# An antibody against the strands and loops of an Arm DNA-binding domain

The surface this antibody covers is a stretch of beta strands edged by loops, on an Arm DNA-binding domain-containing protein from Bacteroidales. On one side, the target's N-terminal methionine and a loop tryptophan mostly meet the heavy chain (HC). On the other, tyrosines, a phenylalanine and several basic residues meet the light chain (LC).

Target sequence: MSTTVNVVCYKSKVLKNNESPLMIRVCKDWKMKYQSLGISILPKYWDFKANKPTSKCPNKEYTERLIAEKVKVYTDKVIGFKSQEKNLQQLL

Starting antibody Fv: VH: QVQLKQSGPGLVQPSQSLSITCTVSGFSLTKAFIHWVRQSPGKGLEWLGVIDSKGKKRYNTPFTSRLSINKDNSKSQVFFKMNSLQSNDTAIYYCARSESSIFGYFDYWGQGTLVTVSA VL: DILLTQSPVILSVSPGERVSFSCRASQSIIETIHWYQQRTNGSPRLLIKYVYITVSGIPSRFSGSGSGTDFTLSINSVESEDIADYYCQQNQDGPFTFGAGTKLELK

Structure prediction before any mutation:
């Protein structure tokens, strides 16, 4: 099975600024693993059905670009290690 | 409209093989995963295995030696085969879909196929 | 394997009452708990995915909550069409597992 990657908001964890962390969810070998993207959002500004910021999110376009940048950094590491396969599990 | 339709009920003699065809419509097998789940009084709902959008398979450990899942994308069919059935394999067998980008929950289910293994 | 324990086995309620279904996991689950309804002679039907996300077409009286090992499905005002068995399911770790179910019946 191929590896799949999604961005999710971990609503159950609330940081000091009342935001919840955004996580990259990776499915590999039928197991889900989570890694923080190092950014957070107020849950009211996250669309949990579409897994993206809502239309009411302040600075929505900047936030979407930041998310895409963080995901790209992660997926570039995964793509590089997929060609060698032996390091993929360490990143997950 | 998404639909999964299974071949009809089966009466199977002990030690025989079970074959079920799940015919899908409203989506492509190249963009979805098809899982098999059975439901019995003794063990309830039990996940048996999956065939992914690229044809790769994963079977639940107890069934690895006797389960085979295959598909034909052009016919929109998934084939379930399980060998060496015994009476405790009597159950309703379902095929169920998950999305290829997010898997492991089952958004559409077949109607179920009752399989009875005679004593 | 992650064991899911549902309680109680049977819930008996009157129409209009609020009801809650419990699902307890043998180890912590971040978000991959899903809920299904199964009516007599029917196939399971996905109600809620990822703890709290209602699937399209599911009435707003259904909701989900929980974290860690404790997860809950709620119906805030039970209707007669809600008579069914309810199951939780996890896919955080293979093999994917289901709870044994809770039967909802009307008094």
């Amino acid at each position: 099975m191929s590896t799949t990657v999604n961005v999710v908001c971990y609503k159950s964890k609330v940081l000091k600024n009342n935001e919840s962390p955004l996580m990259i969810r990776v499915c590999k070998d039928w197991k889900m693993k989570y890694q923080s993207l190092g950014i957070s959002i107020l849950p009211k500004y996250w669309d949990f059905k579409a897994n993206k910021p809502t239309s009411k999110c302040p600075n929505k376009e900047y936030t979407e670009r930041l998310i895409a940048e963080k995901v790209k950094v992660y997926t570039d590491k995964v793509i590089g290690f997929k060609s060698q396969e032996k390091n993929l599990q360490q990143l997950l | 409209q998404v639909q999964l339709k299974q071949s009809g009920p089966g009466l199977v003699q002990p030690s025989q093989s079970l074959s079920i065809t799940c015919t899908v419509s409203g989506f492509s097998l190249t963009k979805a995963f098809i899982h098999w789940v059975r439901q019995s009084p003794g063990k309830g709902l039990e996940w048996l295995g999956v065939i992914d959008s690229k044809g790769k398979k994963r079977y639940n450990t107890p069934f690895t030696s006797r389960l085979s899942i295959n598909k034909d994308n052009s016919k929109s069919q998934v084939f379930f085969k399980m060998n060496s059935l015994q009476s405790n394999d009597t159950a309703i067998y379902y095929c169920a879909r998950s999305e290829s980008s997010i898997f492991g929950y089952f958004d559409y289910w077949g109607q179920g196929t009752l399989v009875t293994v005679s004593a | 394997d992650i064991l899911l324990t549902q309680s109680p086995v049977i819930l008996s309620v009157s129409p209009g009452e609020r009801v809650s279904f419990s699902c307890r996991a043998s180890q912590s689950i971040i978000e991959t708990i899903h809920w299904y309804q199964q009516r007599t002679n029917g196939s399971p039907r996905l109600l809620i995915k990822y703890v709290y996300i209602t699937v399209s077409g599911i009435p707003s009286r259904f909701s989900g909550s929980g974290s860690g090992t404790d997860f809950t499905l709620s119906i805030n005002s039970v209707e007669s069409e809600d008579i069914a068995d309810y199951y939780c399911q996890q896919n955080q770790d293979g093999p994917f597992t289901f709870g044994a179910g809770t039967k909802l019946e009307l008094k």

All structures and binding changes here come from a prediction model's assessment of each variant's interface, not from measurement. Antibody residues are marked HC or LC and numbered sequentially along each chain; residues without a chain label belong to the target. Each candidate is built on the best design so far and compared with it.

## The charged contacts and their neighbours

The first candidate combines LC E31G with LC Y52P, and predicted affinity falls sharply. LC Glu31 had formed a salt bridge with Arg25 and both hydrogen-bonded to and rested against Tyr34, while LC Tyr52 lay along Lys11. The model cannot place the variant reliably. Glycine and proline offer neither the charge nor the ring, and either may distort its loop.

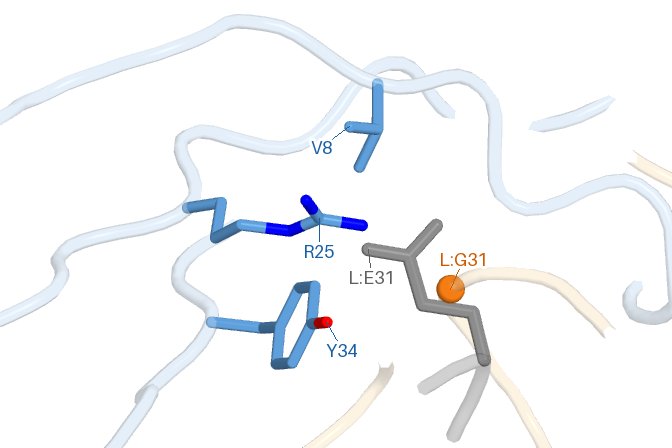
LC E31G near Val8, Arg25 and Tyr34, with the old side chain gray, the new one orange and target residues blue. These views use one predicted model apiece and draw its polar contacts as dashes; some don't hold up in repeat predictions, and the text doesn't count them.

HC K54N leaves predicted binding about the same. The lysine has no consistent partner, and asparagine only grazes Ser2, so this position seems peripheral. The starting design stays.

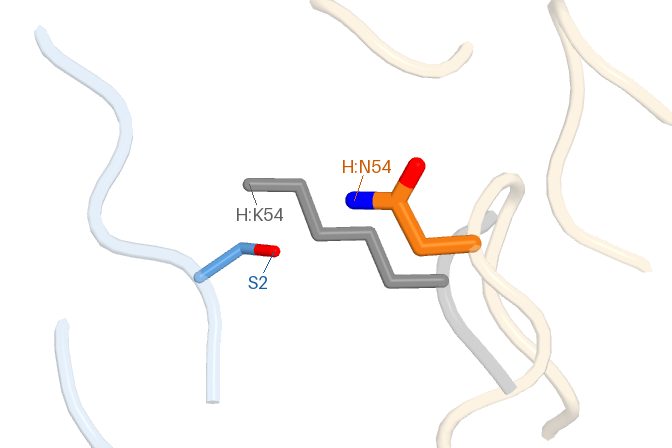
HC K54N beside the target's Ser2.

Pairing HC R58Y with LC I53L is predicted to weaken binding greatly. HC Arg58 had made a salt bridge with Asp29 and leaned on Trp30, and LC Ile53 had touched Phe48 and Lys49. No dependable arrangement emerges for the variant. Losing the positive charge is a plausible cause, though leucine's different branching could also matter.

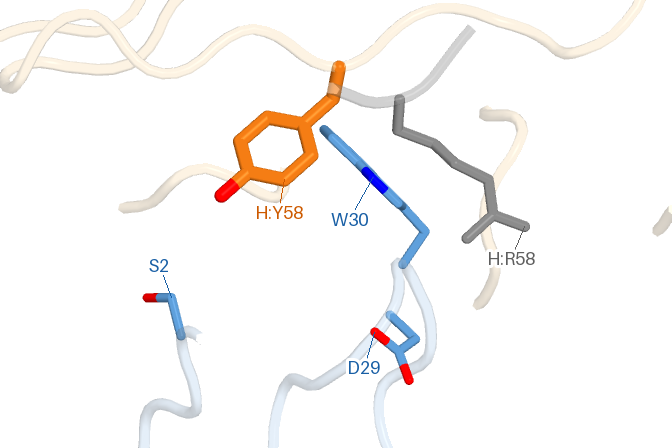
HC R58Y with Ser2, Asp29 and Trp30.

## CDR-H3 and the patch around Cys27

With HC F103P and LC I53M, predicted affinity rises, and both changes are carried forward. Proline reaches the same nonpolar patch as phenylalanine: Met1, Cys27 and Trp30. LC Met53 only brushes Phe48, where isoleucine had met both Phe48 and Lys49, and HC Asp52 stops packing against Met1. These contacts do not explain the gain. Proline may steady the loop, but neither change is tested alone.

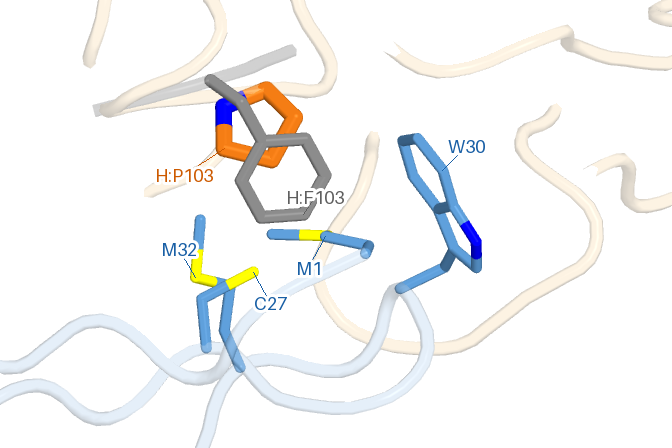
HC F103P among Met1, Cys27, Trp30 and Met32.

HC P103Y scores below the best design so far. Tyrosine keeps Cys27 and Trp30 but loses Met1, while LC Thr32 picks up Met32. As this is a single change, it suggests that the compact proline ring suits the patch better than a large, hydroxyl-tipped aromatic.

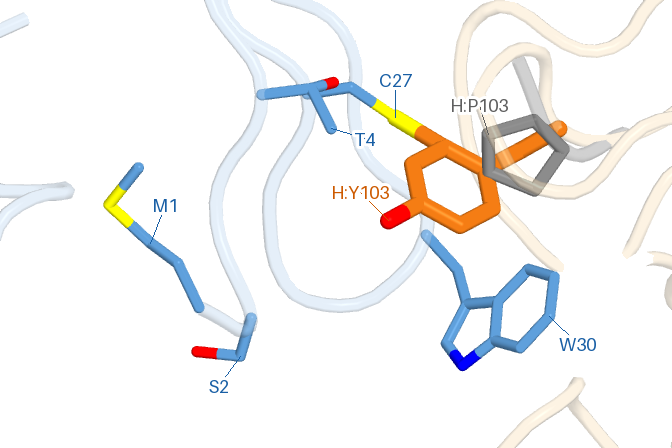
HC P103Y with Met1, Ser2, Thr4, Cys27 and Trp30.

## The target's tyrosines and N-terminus

Predicted affinity drops steeply with LC I30V and LC E31I. LC Ile30 had rested on Tyr10 and Tyr34, next to the bonds from LC Glu31 to Arg25 and Tyr34; the variant has no trustworthy placement. Both candidates that remove this glutamate fare badly, which hints that its carboxylate matters, although each includes another change.

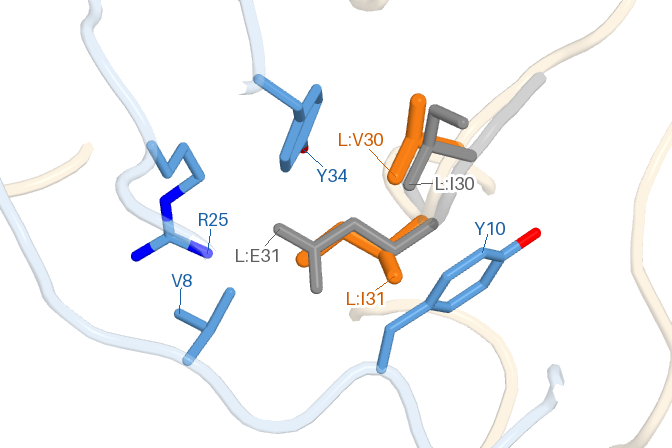
LC I30V and LC E31I overlaid on the earlier design's pose, with Val8, Tyr10, Arg25 and Tyr34.

LC I30W with LC Y52F scores level with the best design so far and is not kept. Tryptophan retains Tyr10 and Tyr34 and extends to Met23, while phenylalanine covers Lys11 and Phe48 as the tyrosine did. LC Glu31 leaves Arg25 and Tyr34 to lie against Tyr10 and hydrogen-bond to the backbone of Lys11 and Ser12. There appears to be room for bulk at LC 30, with no clear reward.

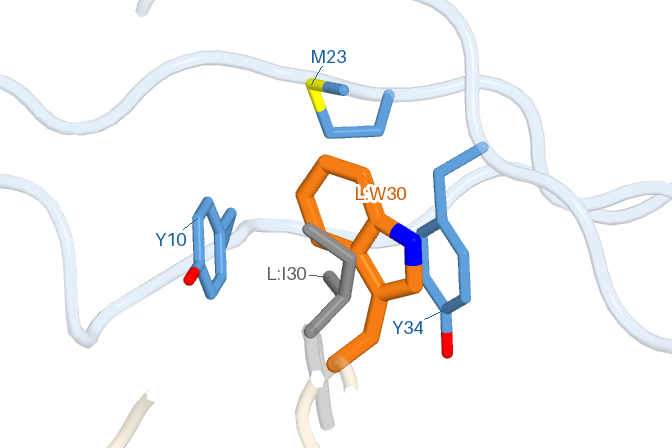
LC I30W alongside Tyr10, Met23 and Tyr34.

HC D52E makes little difference to predicted affinity, so aspartate stays. The longer acid preserves the hydrogen bond to the Met1 backbone and adds packing with Met1 and Trp30, and HC His35 also reaches Trp30. However, HC Phe33 loses Met1 and HC Pro103 loses Cys27, so gains and losses may cancel.

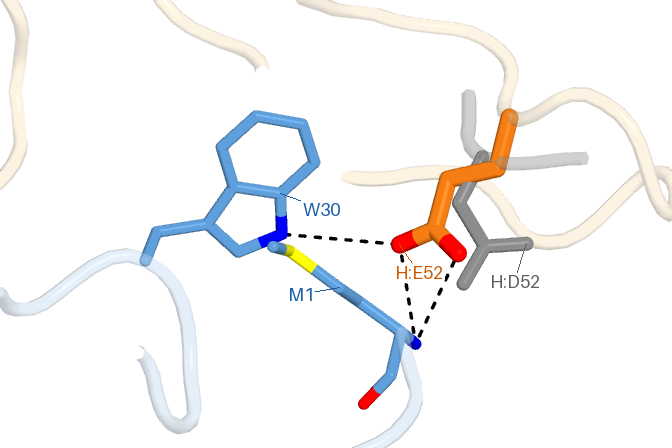
HC D52E next to Met1 and Trp30.

Together, LC I30N and LC D93E are predicted to strengthen binding greatly, and this becomes the best design so far. Asparagine still sits against Tyr10 and Tyr34, and its amide adds a hydrogen bond to Tyr10 that isoleucine cannot make. LC Glu93 stays against Lys31 but lacks the aspartate's salt bridge. LC Glu31 again moves from Arg25 and Tyr34 to the loop spanning Tyr10 to Ser12. That shift came earlier without a gain, so the new amide bond is an appealing explanation, but the credit belongs to the pair.

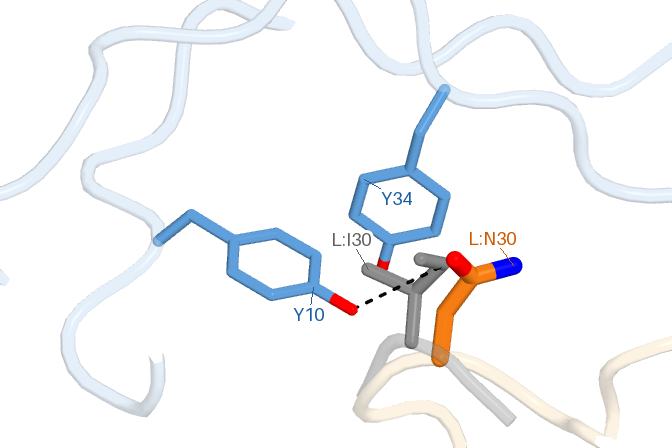
LC I30N with Tyr10 and Tyr34.

The candidate carrying LC N30H and LC Y52H scores below that design. Both histidines preserve the packing, LC 30 with Tyr10 and Tyr34 and LC 52 with Lys11 and Phe48. What disappears are hydrogen bonds: from LC Asn30 to Tyr10, and from LC Tyr52 to the backbone of Cys9 and Lys11. Histidine is probably too short to stand in for the tyrosine hydroxyl. New bonds from HC Arg58 to the Asp29 backbone and from the LC Gly66 backbone to Ser12 apparently do not compensate.

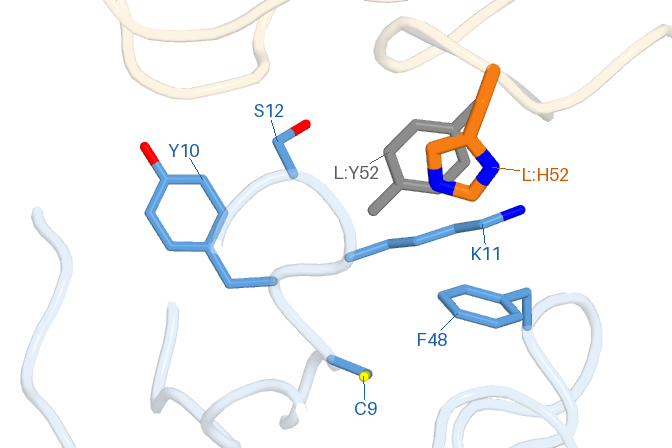
LC Y52H beside Cys9, Tyr10, Lys11, Ser12 and Phe48.

LC N30I plus LC Q92H lowers predicted affinity by a wide margin. Isoleucine touches both target tyrosines but cannot hydrogen-bond to Tyr10. LC His92 keeps the main-chain pairing with Met32 while losing the glutamine side chain's bond to that backbone. LC Glu31 and LC Tyr52 also lose their bonds to the Lys11 and Cys9 backbones, respectively. The polar network seems to fray, even though LC Glu93 gains a salt bridge with Lys31.

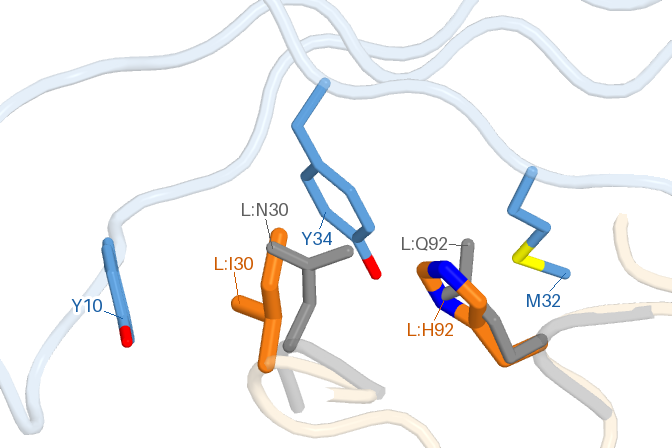
LC N30I and LC Q92H with Tyr10, Met32 and Tyr34.

## The aromatic contacts across both chains

LC Y52H combined with LC F96A scores far below the best design so far. Histidine again keeps its packing but gives up the bonds to Cys9 and Lys11, and alanine cannot reach Trp30 as LC Phe96 did. The heavy chain's contacts shift too: HC Phe33 loses Met1 and Trp30, and HC Asp52 its bond to Met1, while HC Trp47 meets Trp30 and HC Lys56 meets Met1. Removing the ring may unsettle the pocket that the two chains form around Trp30.

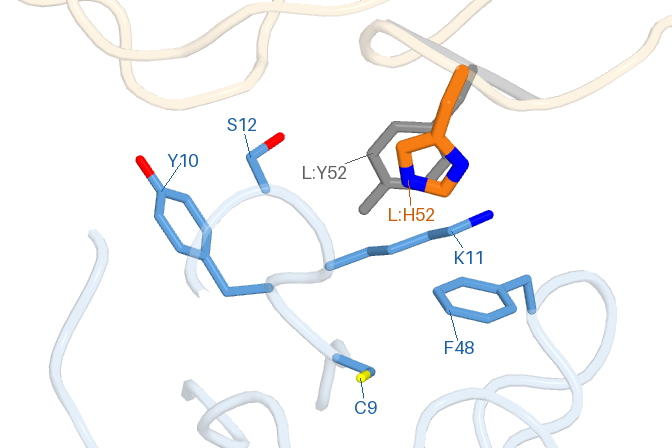
LC Y52H with Cys9, Tyr10, Lys11, Ser12 and Phe48 drawn.

HC D52G and LC Y50N bring a large fall in predicted affinity. Glycine gives up the aspartate's hydrogen bond to the Met1 backbone, and asparagine hardly reaches Arg25, against which LC Tyr50 had lain. HC Ile102 now touches Arg25, but may be a poor substitute for a flat ring beside an arginine. Either loss could be responsible.

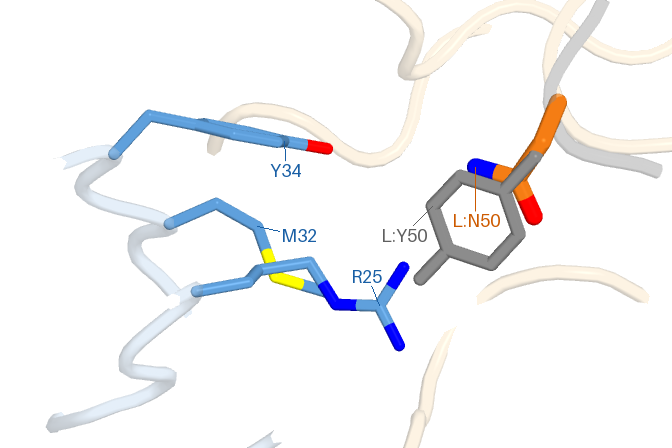
LC Y50N near Arg25, Met32 and Tyr34.

Predicted binding holds steady with HC S101R, which is not carried forward. Serine and arginine both hydrogen-bond to Thr4 through their main chain, which probably explains why such different side chains are tolerated.

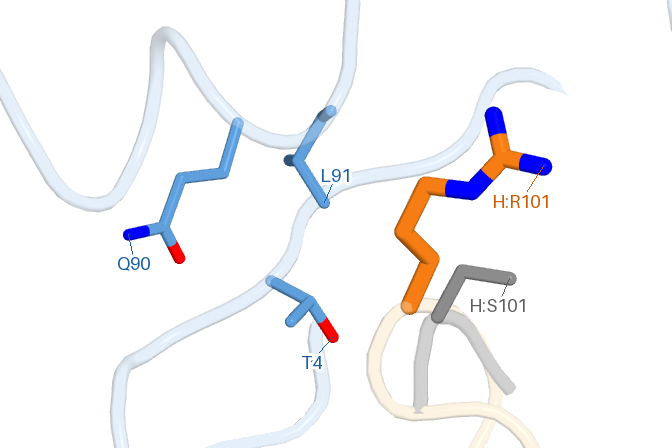
HC S101R with the target's Thr4, Gln90 and Leu91.

LC Y52H alongside LC Q92N is predicted to weaken binding. Histidine still touches Lys11 and Phe48 without the tyrosine's backbone bonds. Asparagine, one carbon shorter than glutamine, retains only the main-chain pairing with Met32. Both positions seem to need reach as well as polarity, though their effects are not separated.

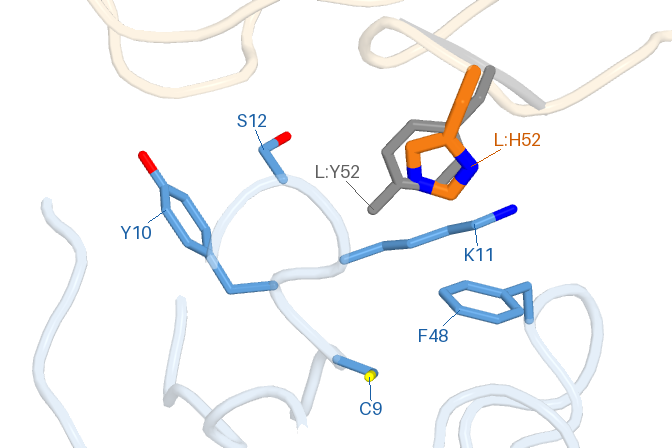
LC Y52H and the target's Cys9, Tyr10, Lys11, Ser12 and Phe48.

## The pocket around Trp30 and Met1

HC F33H scores above the best design so far and is kept. Phenylalanine had touched Met1 and Trp30, whereas histidine touches only Trp30. Around it, HC His35 gains Trp30, HC Asp52 settles against Met1, and HC Pro103 trades Trp30 for Thr4, while HC Ser101 loses its bond to Thr4. The smaller, more polar ring may let its neighbours fit more closely.

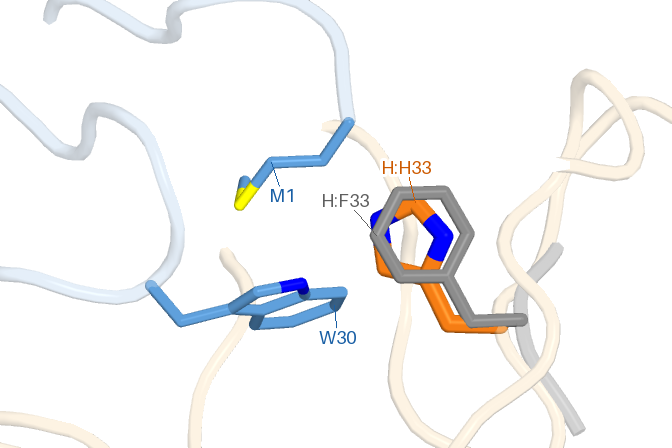
HC F33H beside Met1 and Trp30.

With LC F96H, predicted affinity is essentially unchanged, and phenylalanine remains. Histidine makes only glancing contact with Trp30, while LC Tyr50 gains Met32. Close packing at LC 96 therefore seems dispensable, at least when a ring still occupies the space.

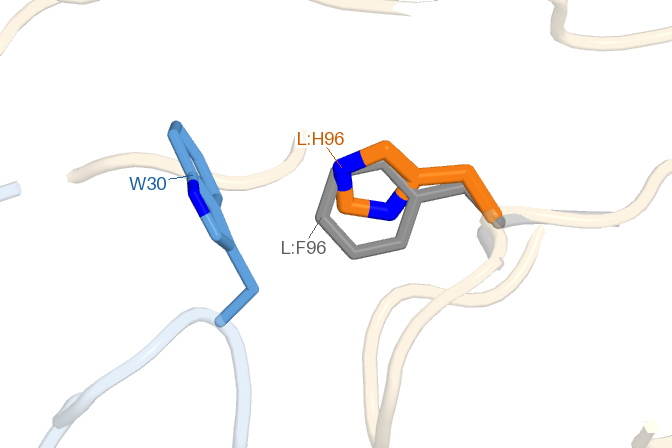
LC F96H next to Trp30.

HC K56V with HC P103N lowers predicted affinity. Lysine and valine alike only skim Met1. Where proline had packed against Met1, Thr4 and Cys27, asparagine hydrogen-bonds to Thr4 and touches Cys27 and Trp30. HC Asp52 loses its packing with Met1, and HC Ser101 its backbone bond to Asn6. As with tyrosine at HC 103, losing proline's shape and its Met1 contact may be the cost, though valine could contribute.

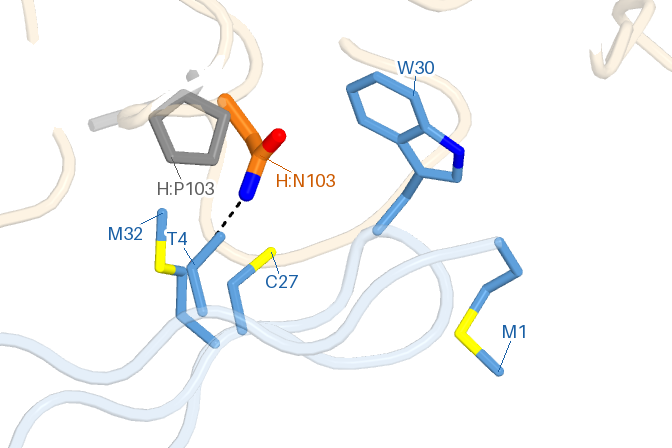
HC P103N among Met1, Thr4, Cys27, Trp30 and Met32.

## What this surface asks of a binder

The best design overall carries HC F33H and F103P with LC I30N, I53M and D93E. It is predicted to bind far more strongly than the starting antibody, and its interface is modelled with confidence.

Final antibody Fv: VH: QVQLKQSGPGLVQPSQSLSITCTVSGFSLTKAHIHWVRQSPGKGLEWLGVIDSKGKKRYNTPFTSRLSINKDNSKSQVFFKMNSLQSNDTAIYYCARSESSIPGYFDYWGQGTLVTVSA VL: DILLTQSPVILSVSPGERVSFSCRASQSINETIHWYQQRTNGSPRLLIKYVYMTVSGIPSRFSGSGSGTDFTLSINSVESEDIADYYCQQNQEGPFTFGAGTKLELK

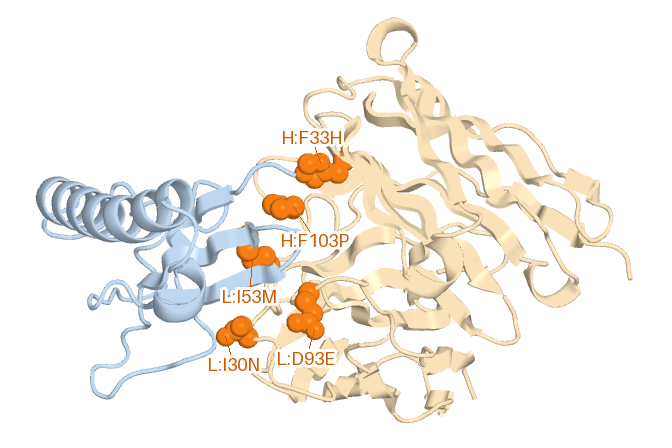
The whole final complex, with the target pale blue, the antibody pale orange and side chains that differ from the start as orange spheres.

Around Trp30, the predictions favor an enclosure built from HC His33, HC His35, HC Val50, HC Arg58 and LC Phe96. Histidine is preferred to phenylalanine at HC 33, while either ring serves at LC 96. Beside Met1, they favor proline at HC 103 and an acid of either length at HC 52. The side chains at HC 54 and HC 101 appear more forgiving.

On the light chain, they favor side chains that combine packing with hydrogen bonding, especially to the target's backbone: LC Glu31 to Lys11 and Ser12, and LC Tyr52 to Cys9 and Lys11. LC Gln92 reaches the Met32 backbone, and LC Tyr50 covers Arg25. Asparagine at LC 30, paired with glutamate at LC 93, is favored against the two tyrosines, although its hydrogen bond to Tyr10 is absent from the final model.

The changes to avoid, mostly judged from pairs, are removing the charge at LC 31 or HC 58, cutting back HC 52, LC 50 or LC 96 to small residues, replacing HC Pro103, and shortening the polar reach of LC 52 or LC 92.